A binder for cyclic pyranopterin monophosphate synthase from Actinomycetes faced a chemically mixed site: a largely helical surface where aliphatic side chains lay beside acids, bases and amides. Covering such a surface meant displacing water from greasy and polar groups alike.

The target sequence: MTFTHLDAAGHARMVDVTLKQPTVRTATARGFVRCAPEVIAALRDGTAPKGDVLAVARIAGIQAAKSTPTLLPLAHVIGVHRASVDLAITDDGVEIEATVGTADRTGVEMEALTSVSVAALAIVDMVKGLDKGTFIENVRIVSKTGGKSGDWVRPGEPGVAAAGAPADGARA

The starting minibinder, 68 residues long: MTYDDLSPEERAILEYLQENYPNYSALQIVKIGTAIAKGVLRRGGIPPTTKAVEKYLSEFIDLLFGIN

The predicted pose of the binder on its target:
Amino acid sequence: MTFTHLDAAGHARMVDVTLKQPTVRTATARGFVRCAPEVIAALRDGTAPKGDVLAVARIAGIQAAKSTPTLLPLAHVIGVHRASVDLAITDDGVEIEATVGTADRTGVEMEALTSVSVAALAIVDMVKGLDKGTFIENVRIVSKTGGKSGDWVRPGEPGVAAAGAPADGARA
Amino acid sequence: MTYDDLSPEERAILEYLQENYPNYSALQIVKIGTAIAKGVLRRGGIPPTTKAVEKYLSEFIDLLFGIN
Repeated sequence: MTFTHLDAAGHARMVDVTLKQPTVRTATARGFVRCAPEVIAALRDGTAPKGDVLAVARIAGIQAAKSTPTLLPLAHVIGVHRASVDLAITDDGVEIEATVGTADRTGVEMEALTSVSVAALAIVDMVKGLDKGTFIENVRIVSKTGGKSGDWVRPGEPGVAAAGAPADGARA
Repeated sequence: MTYDDLSPEERAILEYLQENYPNYSALQIVKIGTAIAKGVLRRGGIPPTTKAVEKYLSEFIDLLFGIN
């Protein structure tokens, strides 16, 4: 039998009880892979099926979200409970959006950023034979929810508002 | 598609990949998922057009990672 406060005298257990109230937290990040018109045409017209490019990038981004502490030594080890990676081919490149969710004591901004960054690398890798000038730009957090600091939305960012925000044509 | 749309063999493949995906390249996983997507479409009587395969492949990826 252990006294309940003895966990506090053993210290970590009282801290563990206090710390066992993790909260739901999300973060959304975006990025862009700028591509020459011939790359976009190839993606759309099928020299490499766009499904393979999008699927590879999605897998890479999801895996990266789960592997963030391995890549970023200052990132906390947390359970990634949700990860989605969405990609859209536009006339100028590929838009990438990653949303990561957890029930933990730290936010997932770095996981979302890592997810977008690695998905972007996968796209560059797959298209570099067509255009060596392909590059990654504009990787940023666009929103977060939860945690002590509360919710945040990047000012001026289209399409991150609540439901009804499907005026997300502003993203394209 | 959902887990219930998979054949017993396809479920075994999914479960194996869930445990072993770090040993497979993303492209290998896409090839496996594409074959599964086509099988599900065929059993459902849906022609395996590029669009249909892409949709089912995307849904297979969701099942594989179990976190979406």

All structures and outcomes here were computed, and none came from an assay. Each mutant was built on, and compared with, the best design so far, called the incumbent.

Consider F to Q at position 65, which greatly worsened predicted binding. From the binder's third helix, the phenylalanine had rested against target I59, I62 and Q63. With glutamine, the binder could not be placed reliably, suggesting that an amide was a poor substitute for a ring over those isoleucines.

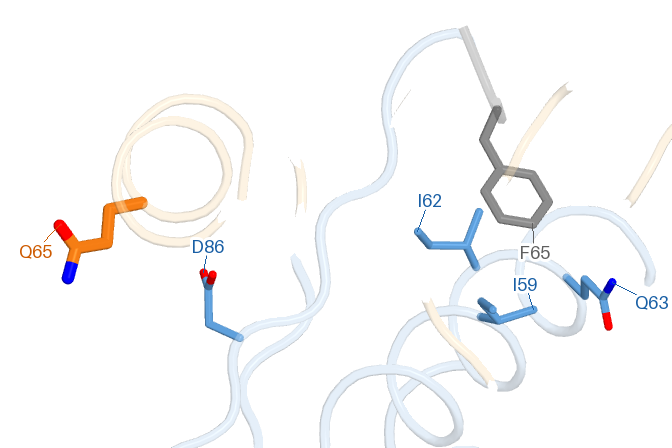
F to Q at position 65, overlaid on the earlier pose, with the old side chain gray, the new one orange and target I59, I62 and Q63 blue. These views use one predicted model apiece and draw its polar contacts as dashes; the text counts only contacts that most of the models share.

The predicted affinity of the mutant with Y to W at position 21 and E to R at position 54 came out far ahead, making it the incumbent. In the first helix, the larger ring kept contact with target Q63 and reached K66. In the third, glutamate had lain against target G51, whereas arginine hydrogen-bonded to the backbone of L43 and R44. Binder Y24 also gained a backbone hydrogen bond to target Q63. Either replacement could have supplied most of the gain.

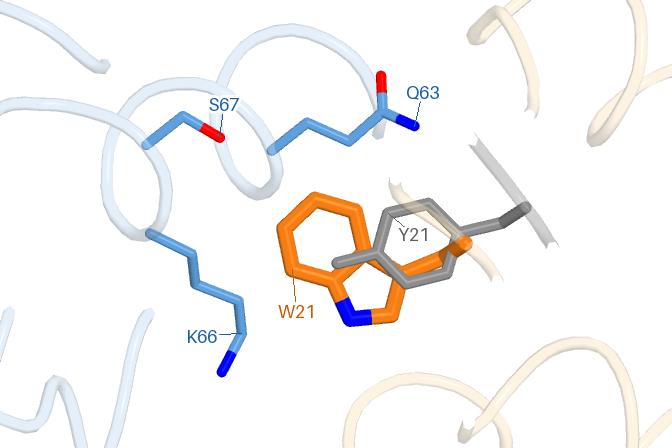
Y to W at position 21, beside target Q63, K66 and S67.

Against the incumbent, I to Q at position 29 with R to E at position 54 lost heavily on modelled binding. Glutamine, in the second helix, preserved isoleucine's contact with target I59 and added a hydrogen bond to Q63. Glutamate gave up arginine's backbone bonds and sat near target D52. Repulsion between those acids plausibly contributed, although neither replacement was isolated.

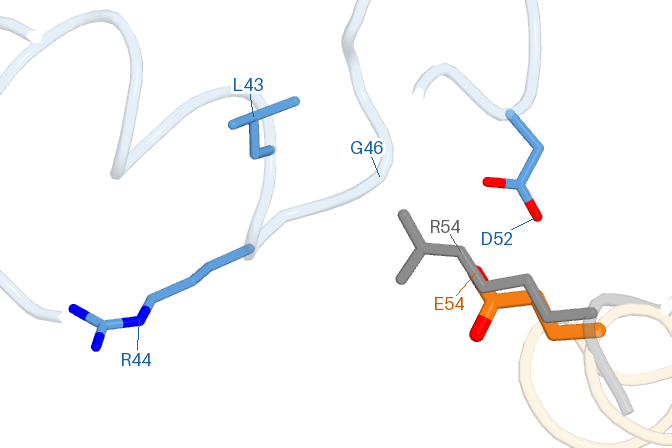
R to E at position 54, with target L43, R44, G46 and D52.

With D to S at position 62, the binder was predicted to hold the target less firmly. This third-helix aspartate had formed a salt bridge with target R58. Serine still made a hydrogen bond there, so the missing charge was the likely cost.

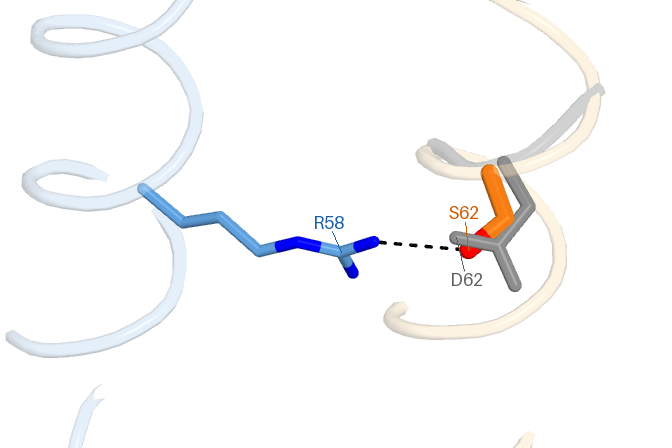
D to S at position 62, next to target R58.

When I to L at position 67 was made, the binder was expected to bind better, and this mutant became the incumbent. The loop isoleucine had only grazed target R58, I62, A83 and S84, while leucine settled against the strand residues R82 and S84. Moving the branch point away from the backbone apparently improved the fit.

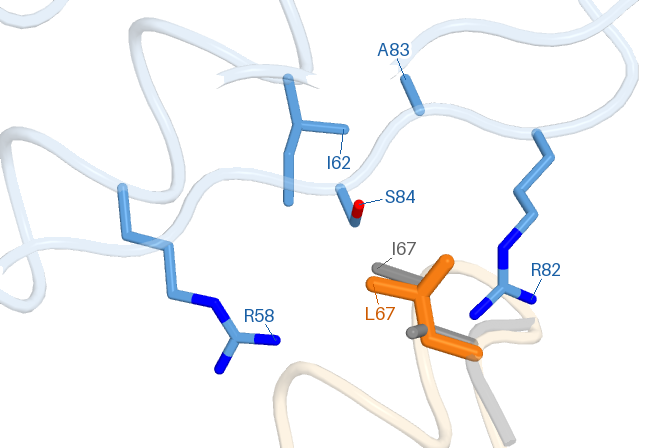
I to L at position 67, among target R58, I62, R82, A83 and S84.

Predicted affinity for the mutant with L to V at position 27 stayed about the same, so leucine remained. From the second helix it had brushed target K50 and V56. Valine made firmer contact with V56, to no evident benefit.

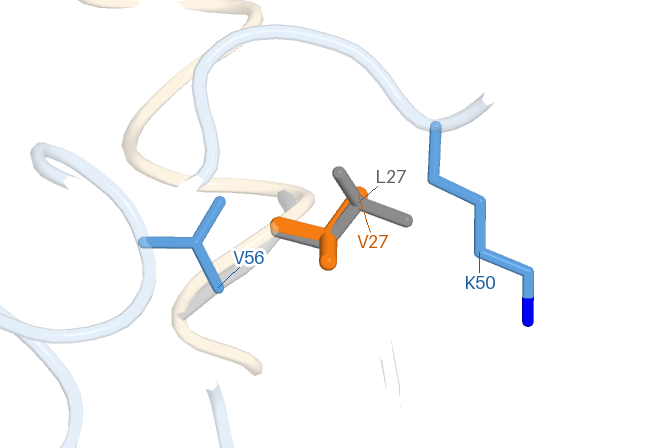
L to V at position 27, near target K50 and V56.

Consider R to N at position 54 with S to D at position 58, which sharply weakened computed binding. Aspartate, in the third helix, kept the backbone hydrogen bond to target R58 and turned serine's other bond into a salt bridge. The short asparagine, however, lost target L43 and R44 and merely skimmed G51, while binder L67 left target S84. The new ion pair may not have repaid these losses, but its own effect was unresolved.

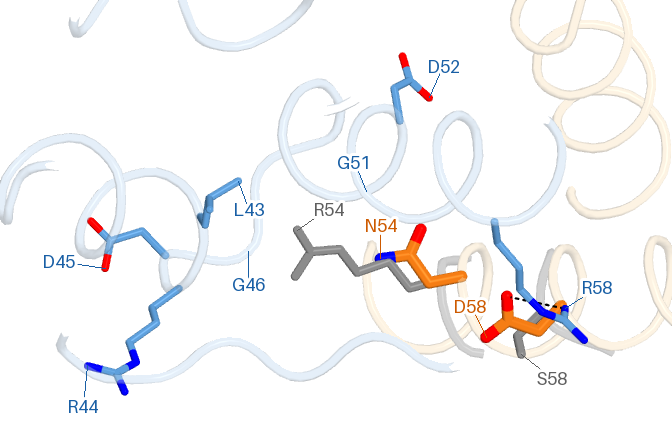
R to N at position 54 and S to D at position 58, with target L43, R44, G51 and R58.

The modelled affinity of the mutant with I to D at position 29 came out far behind the incumbent's. Isoleucine had covered target I59, and with aspartate no dependable binding geometry emerged. Stripping water from a carboxylate beside a hydrocarbon was probably too costly.

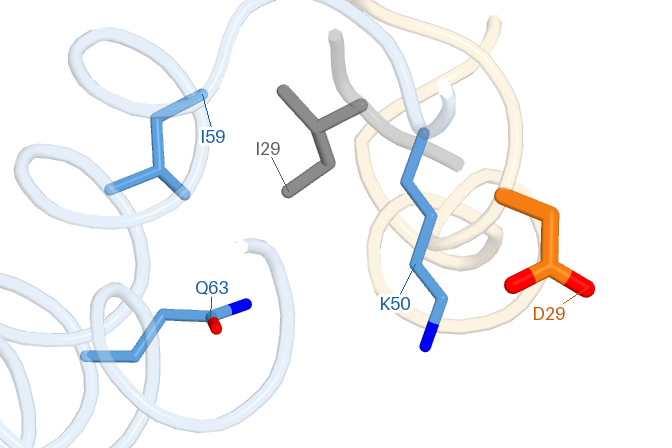
I to D at position 29, overlaid on the earlier pose, with target K50, I59 and Q63.

Against the incumbent, I to Q at position 61 lost by a wide margin on predicted binding. Like the third-helix isoleucine, glutamine lay against target R58 and I59, and it added hydrogen bonds to R58 and the A55 backbone. Meanwhile binder L67 lost its strand contacts. The added bonds presumably could not compensate for burying an amide in place of hydrocarbon.

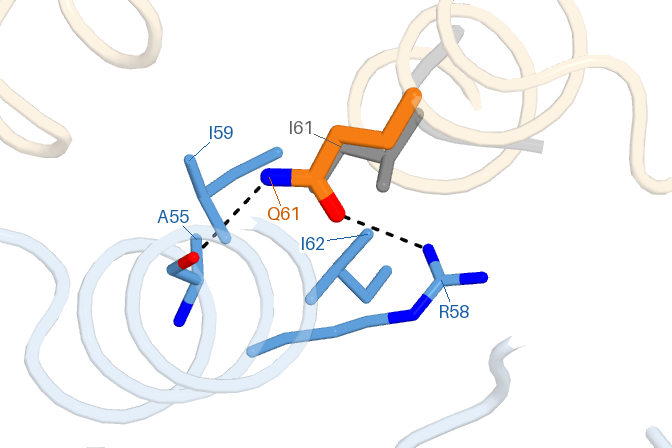
I to Q at position 61, with target A55, R58, I59 and I62.

With V to E at position 30, the binder was predicted to hold the target more firmly, and the replacement was carried forward. This second-helix position kept contact with target V56 and exchanged A55 for D52. An acid beside an acid did not readily explain the gain. Neighbouring changes may have: binder K31 hydrogen-bonded to the target K50 backbone, and binder L57 and I61 met target D52 and A55, respectively.

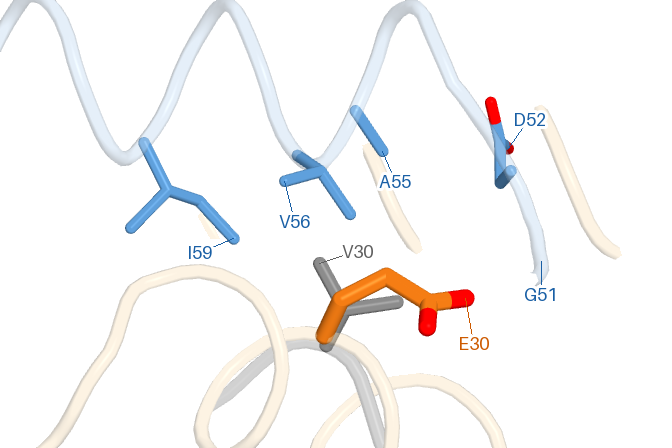
V to E at position 30, beside target D52, A55 and V56.

When E to D at position 30 was made, the binder was expected to bind far worse. Aspartate retained target V56 but lost D52. The new contacts of binder K31 and L57 disappeared, as did the bond from binder R54 to target R44. Since the charge was unchanged, side-chain length seemed to matter, perhaps along with aspartate's poorer suitability for helices.

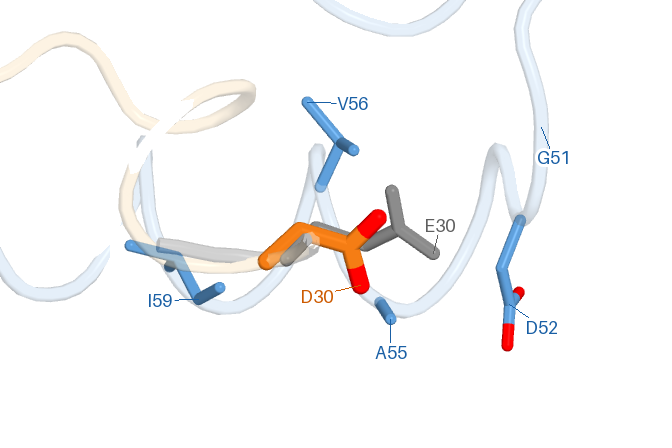
E to D at position 30, beside target D52, A55 and V56.

Predicted affinity for the mutant with A to K at position 12 and L to Y at position 27 was essentially unchanged, and neither was kept. Position 12, in the first helix, made no lasting target contact with either side chain. Tyrosine, like leucine, only skirted target K50, V56 and M126, consistent with a tolerant rim position.

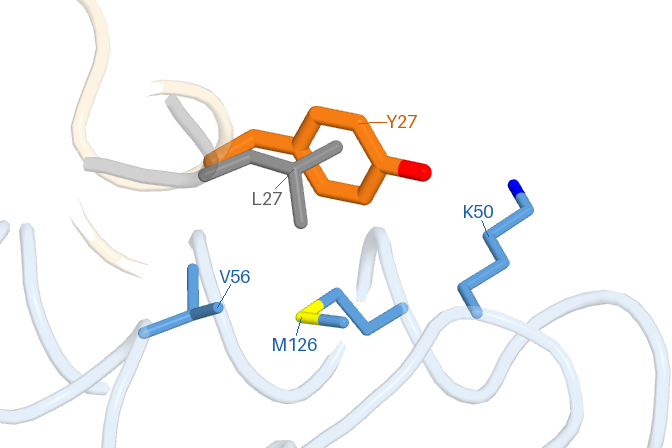
L to Y at position 27, near target K50, V56 and M126.

Consider L to M at position 27 with I to W at position 29, which made modelled binding much worse. Methionine engaged target K50 and V56 more fully than leucine, and tryptophan stayed on I59, but binder K31 lost its bond to the target backbone. Given the earlier tolerance at position 27, tryptophan's bulk was the likelier cause, though it was not tested alone.

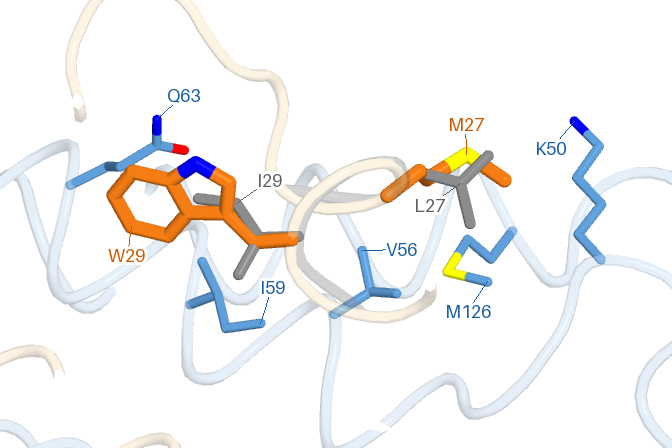
L to M at position 27 and I to W at position 29, with target K50, V56, I59 and Q63.

The computed affinity of the mutant with R to K at position 54 came out behind. Lysine formed a salt bridge with target D52 in place of the bonds to L43 and R44, and binder L57, I61 and L67 each lost some packing. Positive charge alone thus seemed insufficient, and arginine's broad guanidinium group probably suited the backbone carbonyls better.

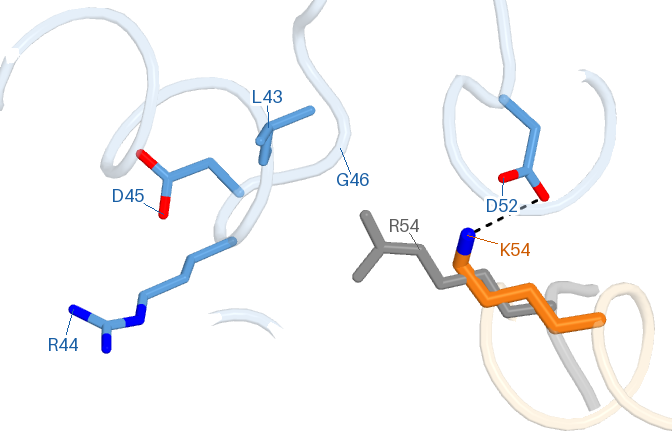
R to K at position 54, with target L43, R44 and D52.

Against the incumbent, R to Q at position 54 with D to N at position 62 lost on predicted binding. Glutamine traded arginine's backbone bonds for glancing contact with target G46 and D52, and asparagine reduced the salt bridge with target R58 to a hydrogen bond. Both neutral amides could have contributed.

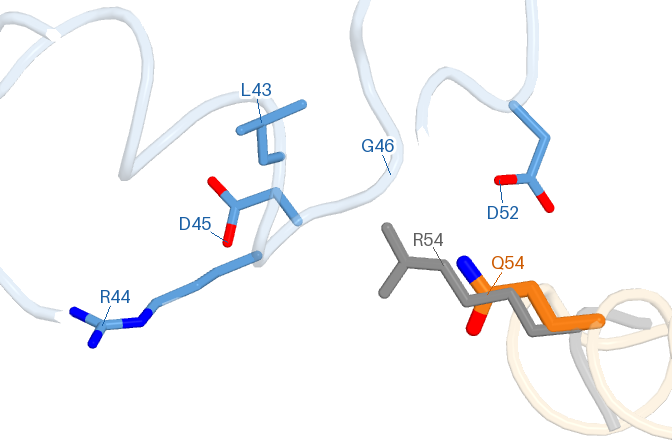
R to Q at position 54, with target L43, R44, G46 and D52.

With D to K at position 62, the binder was predicted to hold the target far less firmly. The salt bridge to target R58 vanished, and lysine found no stable partner. Binder S58 also lost its backbone bond to that arginine, and binder I61 and L67 shed contacts. Reversing the charge appeared more damaging than removing it, presumably through repulsion.

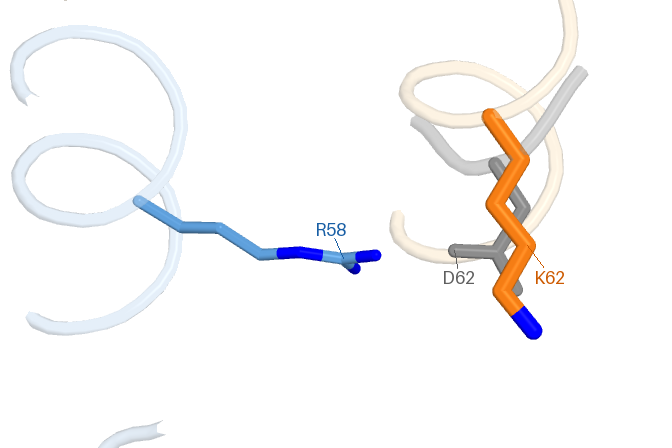
D to K at position 62, next to target R58.

The best design overall combined Y to W at position 21, V to E at position 30, E to R at position 54 and I to L at position 67. Its predicted binding was far better than the starting design's, and its interface was modelled with confidence.

Its sequence: MTYDDLSPEERAILEYLQENWPNYSALQIEKIGTAIAKGVLRRGGIPPTTKAVRKYLSEFIDLLFGLN

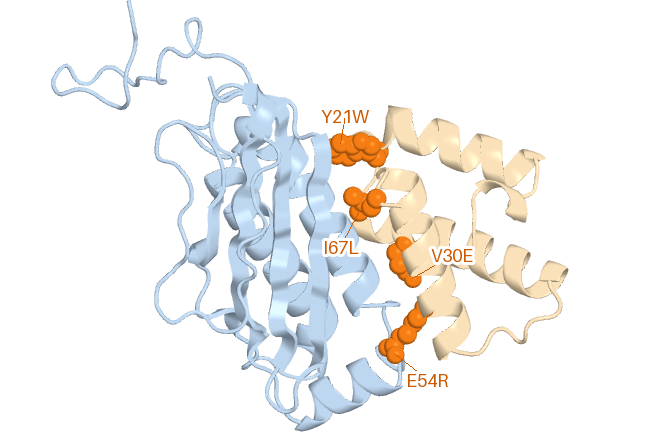
The final complex, with the target pale blue, the binder pale orange and side chains differing from the start as orange spheres.

The predictions favored a hydrophobic centre, with binder I29, I61 and F65 gathered around target I59. Around it, they favored arginine at position 54 for the backbone of target L43 and R44, aspartate at 62 for target R58, glutamate at 30 beside target D52 and V56, and leucine at 67 against the target strand. Tryptophan at 21, over target Q63 and K66, belonged to the favored design but was never assessed alone. Binder positions 12 and 27 appeared permissive. The replacements to avoid were polar side chains in the centre, probably extra bulk at 29, a shorter acid at 30, the loss of arginine at 54, and a neutral or especially a positive residue at 62.